# Designing a nanobody against a Pirellulaceae plasmid stabilization system protein

Target sequence: MSRYLLSHSANANLDEIAGDASNAVAILEALHNTFQVLANHPGVGTLREDLLPGIRVFSPPRPANNYVIFFYPISGGIEVAAVIHGSRDWISMFTDGFRPKKS

Starting nanobody: QVQLVESGGGLVQAGGSLRLSCAASGNISRLYYMGWYRQTPGSQRELVATIAFVLGRPAGNTNYVDSVKGRFTISGDNAKNTVYLQMSSLKPEDTAVYYCNLKELSFSLSEWINYWGQGTQVTVSS

Computed backbone of the complex, before any changes:
Amino acid sequence: MSRYLLSHSANANLDEIAGDASNAVAILEALHNTFQVLANHPGVGTLREDLLPGIRVFSPPRPANNYVIFFYPISGGIEVAAVIHGSRDWISMFTDGFRPKKS
Amino acid sequence: QVQLVESGGGLVQAGGSLRLSCAASGNISRLYYMGWYRQTPGSQRELVATIAFVLGRPAGNTNYVDSVKGRFTISGDNAKNTVYLQMSSLKPEDTAVYYCNLKELSFSLSEWINYWGQGTQVTVSS
């Protein structure tokens, strides 16, 4: 049974989307569906060792396509580390010690 | 642990109007739908109308079954977690038990969860 877990940072990102995005309903539904796809097939994400060891990234389909999903494969699925709008400077977040702990 | 409280059903003559209300209480996800289903004896529960909520506020994403389009209007209250169904031009075919529904997307459980009210009878006489 493949499931996704949300880090505290990812939960905060989803709350920001809920409060700020004009199309929040469709974006949140697309993100949920994408998290489940990634939980079932973690290898489809792009490995970005240059950002953090083992982290993978994936761009969800429309209408969530302006966001980037950062995640780790874990036993039984994935852990979502962050969901960041593609226009933001998310590299500084990783250099500031952002890293979800493996559970 | 969502509780739904329905009101507004009753007996009305054909062509008349009723307004159903449903208030939700409890811990609710950042994304959920509220709405109405109806059921006659011997039939499956049928979707009537839904509206989306984000962070307890109606988002305006509405859906209706074809048979009620133009006659029924679903709306959400700017207070939290309350939905209304304004039913107009009622027909005897609208006679049913109307159930309030809340369907939440739980990101913590990675699944959709349904909650149901007790139902309220709407009877439309000729």

The site combines target strand residues Arg3, Tyr4 and Leu6 with helical residues between Asn11 and Gln36, a largely hydrophobic surface that also offers acidic Asp15 and Glu29. The nanobody's CDR1 and CDR2 loops meet the helices, while CDR3 reaches both helices and strand.

All structures and binding outcomes here are computed by a model, not measured experimentally. Numbering is sequential along each chain, and residues below belong to the nanobody unless marked as the target's.

## Round 1

Problem: What does Y33R/L105T do to the starting design?

Solution: It makes binding far less likely, by the model. Tyr33 in CDR1 hydrogen-bonds to target Glu29, and Leu105 in CDR3 rests against target His32. The variant cannot be placed reliably, and either edit could be responsible.

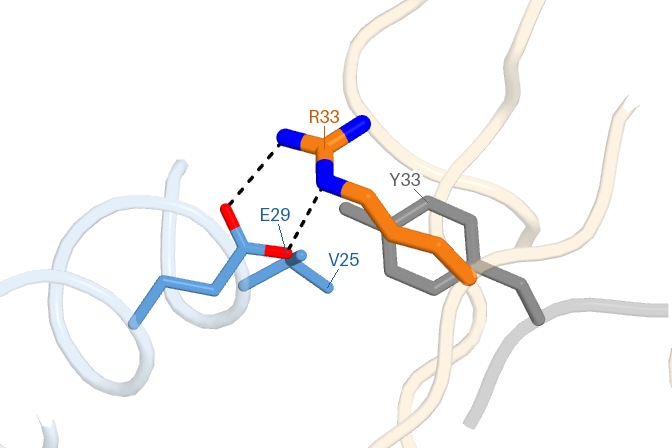
Y33R near target Val25 and Glu29, with the old side chain gray, the new one orange and target residues blue. The close-ups each come from a single predicted structure, whose polar contacts are dashed; a bond that most other predictions lack is treated as absent in the text.

## Round 2

Problem: How does S110A, in CDR3, fare?

Solution: The model rates it less likely to bind. Alanine still lies against target Tyr4 but lacks serine's hydroxyl, and the lost hydrogen bond to that residue's backbone probably explains the decline.

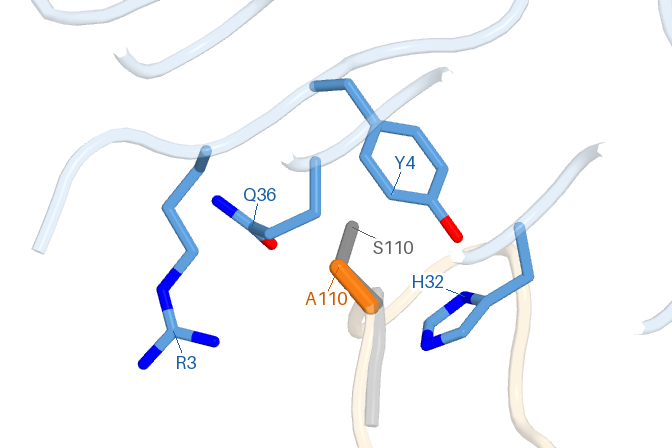
S110A near target Arg3, Tyr4, His32 and Gln36.

## Round 3

Problem: What follows from L31Q/L105N?

Solution: Predicted binding becomes far less likely, with no dependable pose. Leu31 in CDR1 covers target Val25 and Leu28, and Leu105 meets target His32. Polar amides probably replace this packing poorly, though neither edit is isolated.

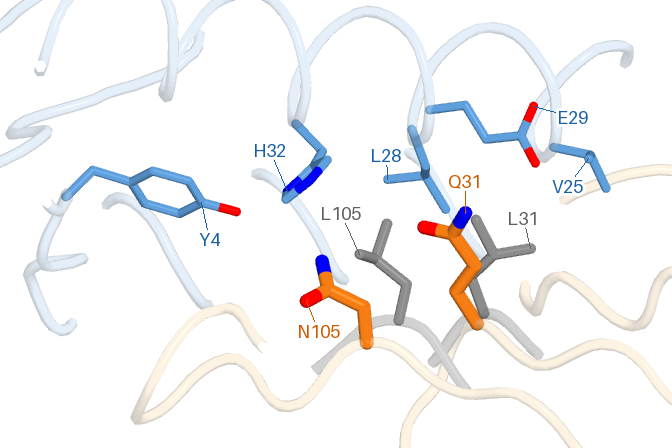
L31Q/L105N laid onto the earlier pose, near target Val25, Leu28 and His32.

## Round 4

Problem: How does Y33K compare with the start?

Solution: It is about as likely to bind, by the model. A salt bridge to target Glu29 replaces tyrosine's hydrogen bond and packing, apparently an even trade. Tyr33 stays.

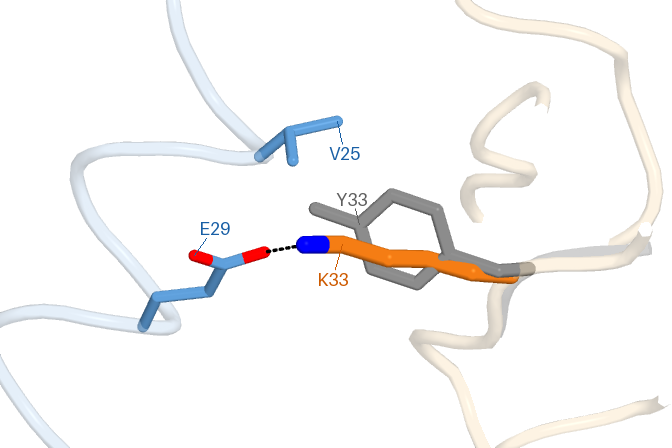
Y33K near target Val25 and Glu29.

## Round 5

Problem: What does R30Q do in CDR1?

Solution: The model finds binding far less likely and settles on no reliable pose. Arg30 hydrogen-bonds to target Asn11, lies against target Leu14 and forms a salt bridge with target Asp15. Shorter, neutral glutamine probably cannot fill all these roles.

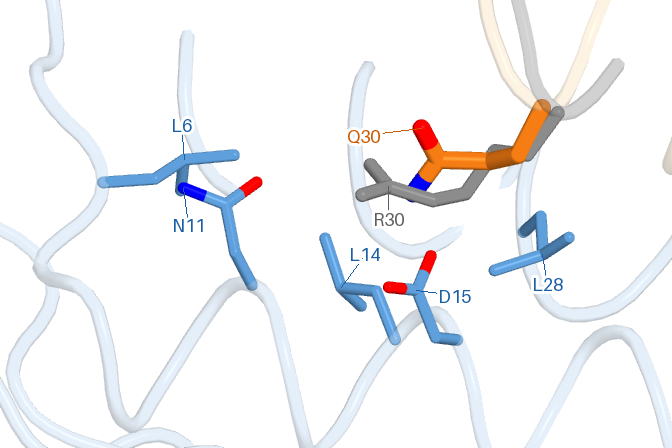
R30Q near target Asn11, Leu14 and Asp15.

## Round 6

Problem: What comes of adding a hydroxyl in CDR2 with F53Y?

Solution: The variant is more likely to bind, by the model, and becomes the working design. Neither ring steadily touches the target, and Ser110 loses its hydrogen bond to target Tyr4, so the contacts do not explain the gain.

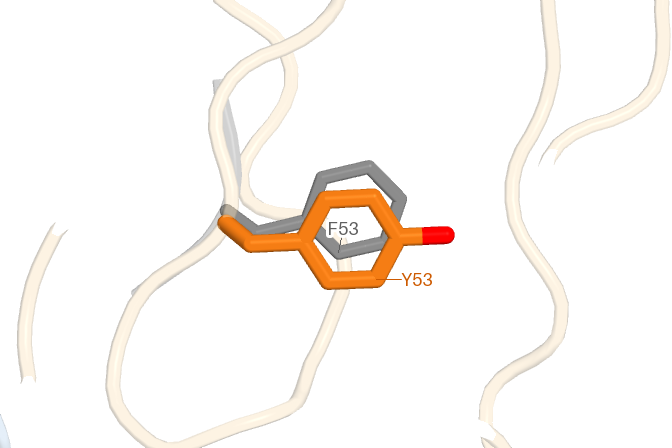
F53Y, with no target residue close enough to draw.

## Round 7

Problem: How does the working design respond to L55G/K103R?

Solution: Modelled binding becomes more likely, and both edits are kept. Gly55 gives up most of leucine's contact with target Ala18, but Arg30 now reaches that residue and Val54 gains target Ala24 and Val25. Position 103 in CDR3 has no steady contact either way. Glycine may let CDR2 resettle, but neither edit can be credited alone.

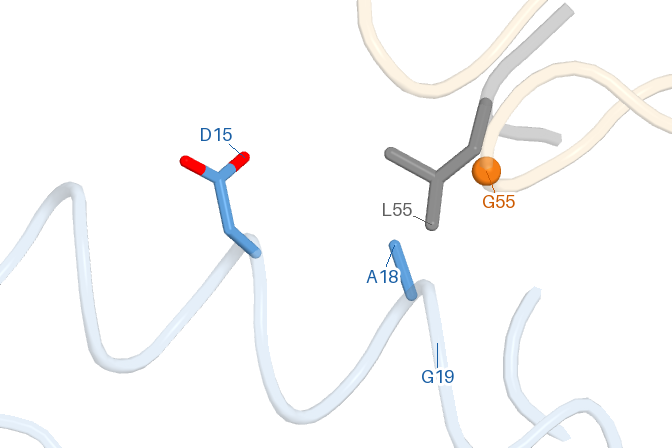
L55G near target Asp15, Ala18 and Gly19.

## Round 8

Problem: What happens with G55L/N114D?

Solution: The predicted likelihood of binding hardly moves, so neither edit is kept. Leu55 regains target Ala18 while the new Arg30 and Val54 contacts vanish, suggesting two comparable packing arrangements. Position 114 in CDR3 makes no lasting contact before or after.

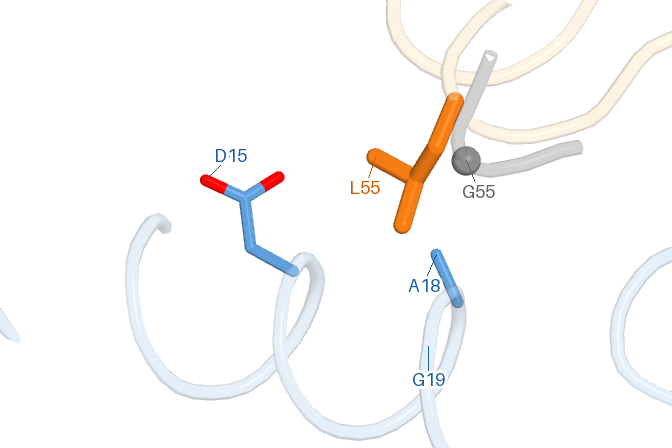
G55L near target Asp15, Ala18 and Gly19.

## Round 9

Problem: What does reversing a CDR3 charge with E111R do?

Solution: The model considers binding about equally likely. Both side chains only graze target His32, which may be why charge matters little here. Glu111 stays.

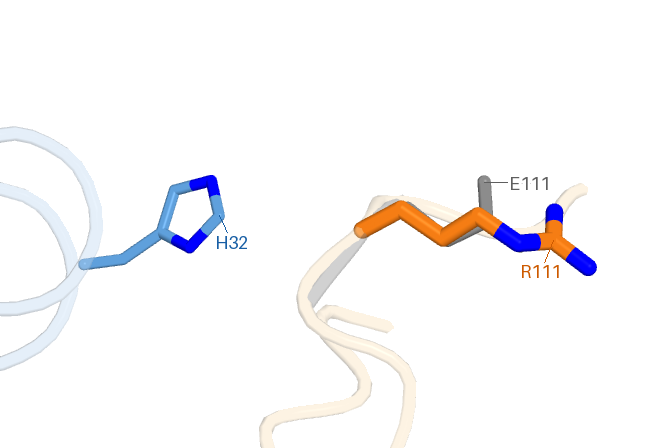
E111R near target His32.

## Round 10

Problem: How does L31V/A52S fare?

Solution: It is far less likely to bind, by the model, and its placement is uncertain. Leu31 and CDR2's Ala52 share target Val25 in the working design. Shortening one or making the other polar could spoil that hydrophobic fit.

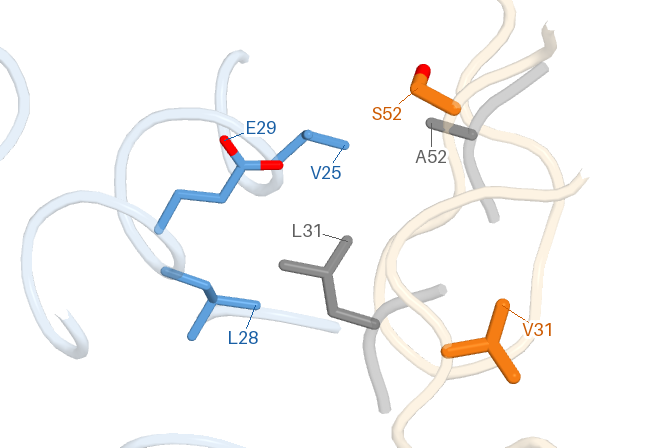
L31V/A52S laid onto the earlier pose, near target Val25, Leu28 and Glu29.

## Round 11

Problem: What results from V54L/G55D/L105Y?

Solution: The computed chance of binding falls sharply, leaving no trustworthy pose. Val54 fits against target Ala18, Ala24 and Val25, and Leu105 against target His32. Larger replacements may crowd these spots, or target Asp15 may repel Asp55; the effects cannot be separated.

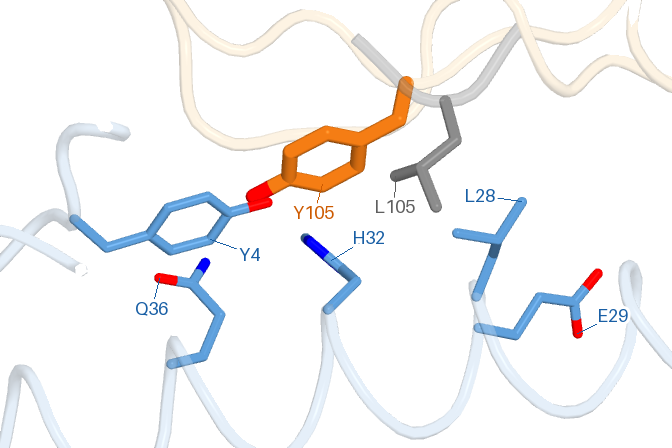
L105Y laid onto the earlier pose, near target Leu28, Glu29 and His32.

## Round 12

Problem: Where does R30E/A59V/S110D leave the design?

Solution: Far less likely to bind, by the model, which cannot place it reliably. Glutamate puts a negative charge where arginine pairs with target Asp15, a plausible cause. The other edits may contribute: in the working design, Ala59 brushes target Val25 and Ser110 hydrogen-bonds to target Tyr4 and Gln36.

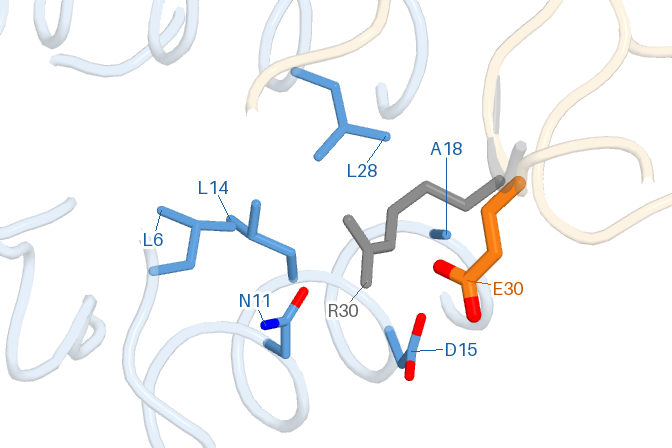
R30E laid onto the earlier pose, near target Asn11, Leu14 and Asp15.

## Round 13

Problem: What is the effect of R30S/G55S?

Solution: Binding is predicted to be far less likely, and no firm pose emerges. Gly55 only skims target Ala18, so suspicion falls on losing Arg30's charge and reach, consistent with round 5 though not isolated here.

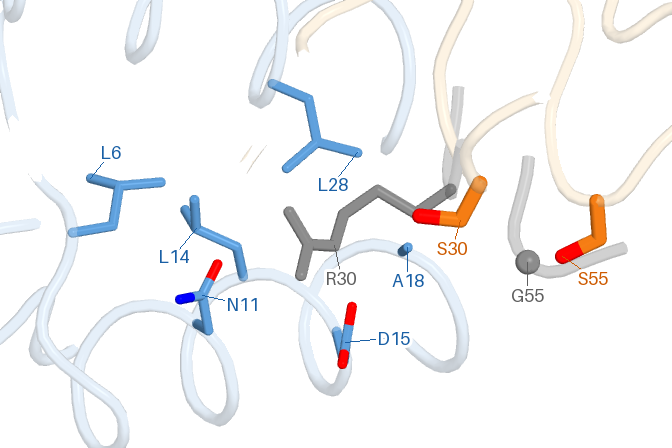
R30S/G55S near target Asn11, Asp15 and Ala18.

## Round 14

Problem: What does adding a methyl group in CDR3 with S106T do?

Solution: By the model, binding becomes far less likely. Serine's faint contact with target Tyr4 disappears, as does the hydrogen bond from Ser110's backbone to target Gln36. Branched threonine may distort the loop, since these losses alone seem small for the drop.

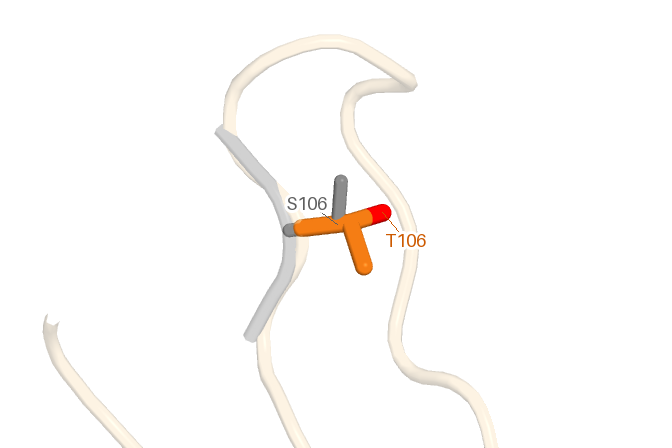
S106T, with no target residue close enough to draw.

## Round 15

Problem: How does Y33T compare with the working design?

Solution: The model judges it far less likely to bind. Threonine loses target Glu29, and framework Asn61 loses target Val25. Since lysine is tolerated in round 4, this position seems to need a long side chain with a polar tip.

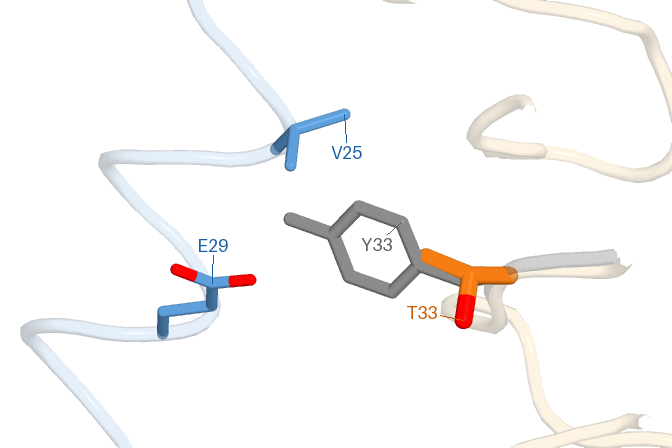
Y33T near target Val25 and Glu29.

## Round 16

Problem: What comes of S29G/G55L/E111R?

Solution: The variant is more likely to bind, by the model, and all three edits are kept. Leu55 makes the same packing trade as in round 8, Arg111 grazes target His32, and Leu105 gains target Glu29. Position 29 in the nanobody has no steady contact either way. G55L and E111R appear earlier in neutral variants, so CDR1 flexibility from Gly29 may matter, but no round isolates it.

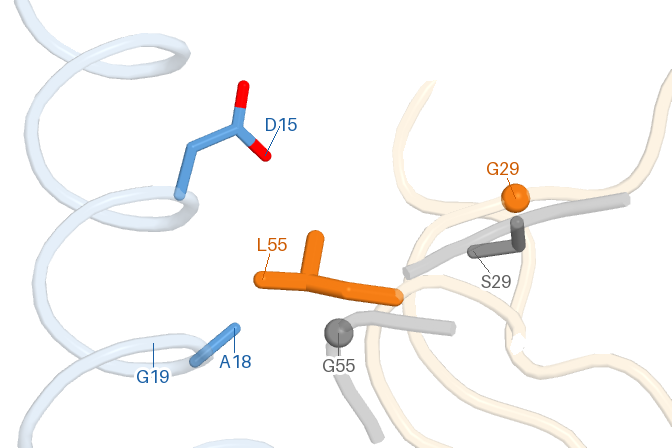
S29G/G55L, with target Asp15, Ala18 and Gly19.

## The final design

The best design comes from round 16 and carries S29G/F53Y/K103R/E111R, with position 55 back to leucine. Its modelled interface is confident, and it is predicted to be far more likely to bind than the start. None of the four changed residues firmly contacts the target, so any benefit from them is probably indirect.

Final sequence: QVQLVESGGGLVQAGGSLRLSCAASGNIGRLYYMGWYRQTPGSQRELVATIAYVLGRPAGNTNYVDSVKGRFTISGDNAKNTVYLQMSSLKPEDTAVYYCNLRELSFSLSRWINYWGQGTQVTVSS

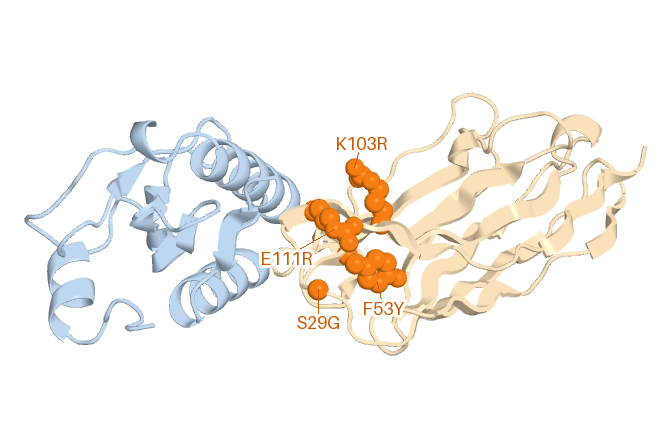
The final complex, with the target pale blue, the nanobody pale orange and side chains that differ from the start as orange spheres.

## What this target wants

The predictions favor long, positive Arg30 against target Asn11, Leu14 and Asp15, tyrosine or lysine at 33 to reach target Glu29, and Ser110's hydroxyl for the backbone of target Tyr4. They also favor nonpolar Leu31, Ala52, Val54 and Leu105 on the helices, although that evidence comes from combined edits. Position 55 accepts leucine or glycine.

Unedited CDR3 residues also carry the modelled interface. Phe107 nestles among target Tyr4, Leu6, Leu14, Leu28, His32 and Phe35, Leu109 makes a backbone hydrogen bond to target Arg3, and Trp112 lies against target Glu29.

The predictions argue against replacing Arg30, putting threonine at 33 or 106, removing the hydroxyl at 110 and, more tentatively, changing size or polarity at 31, 52, 54 and 105.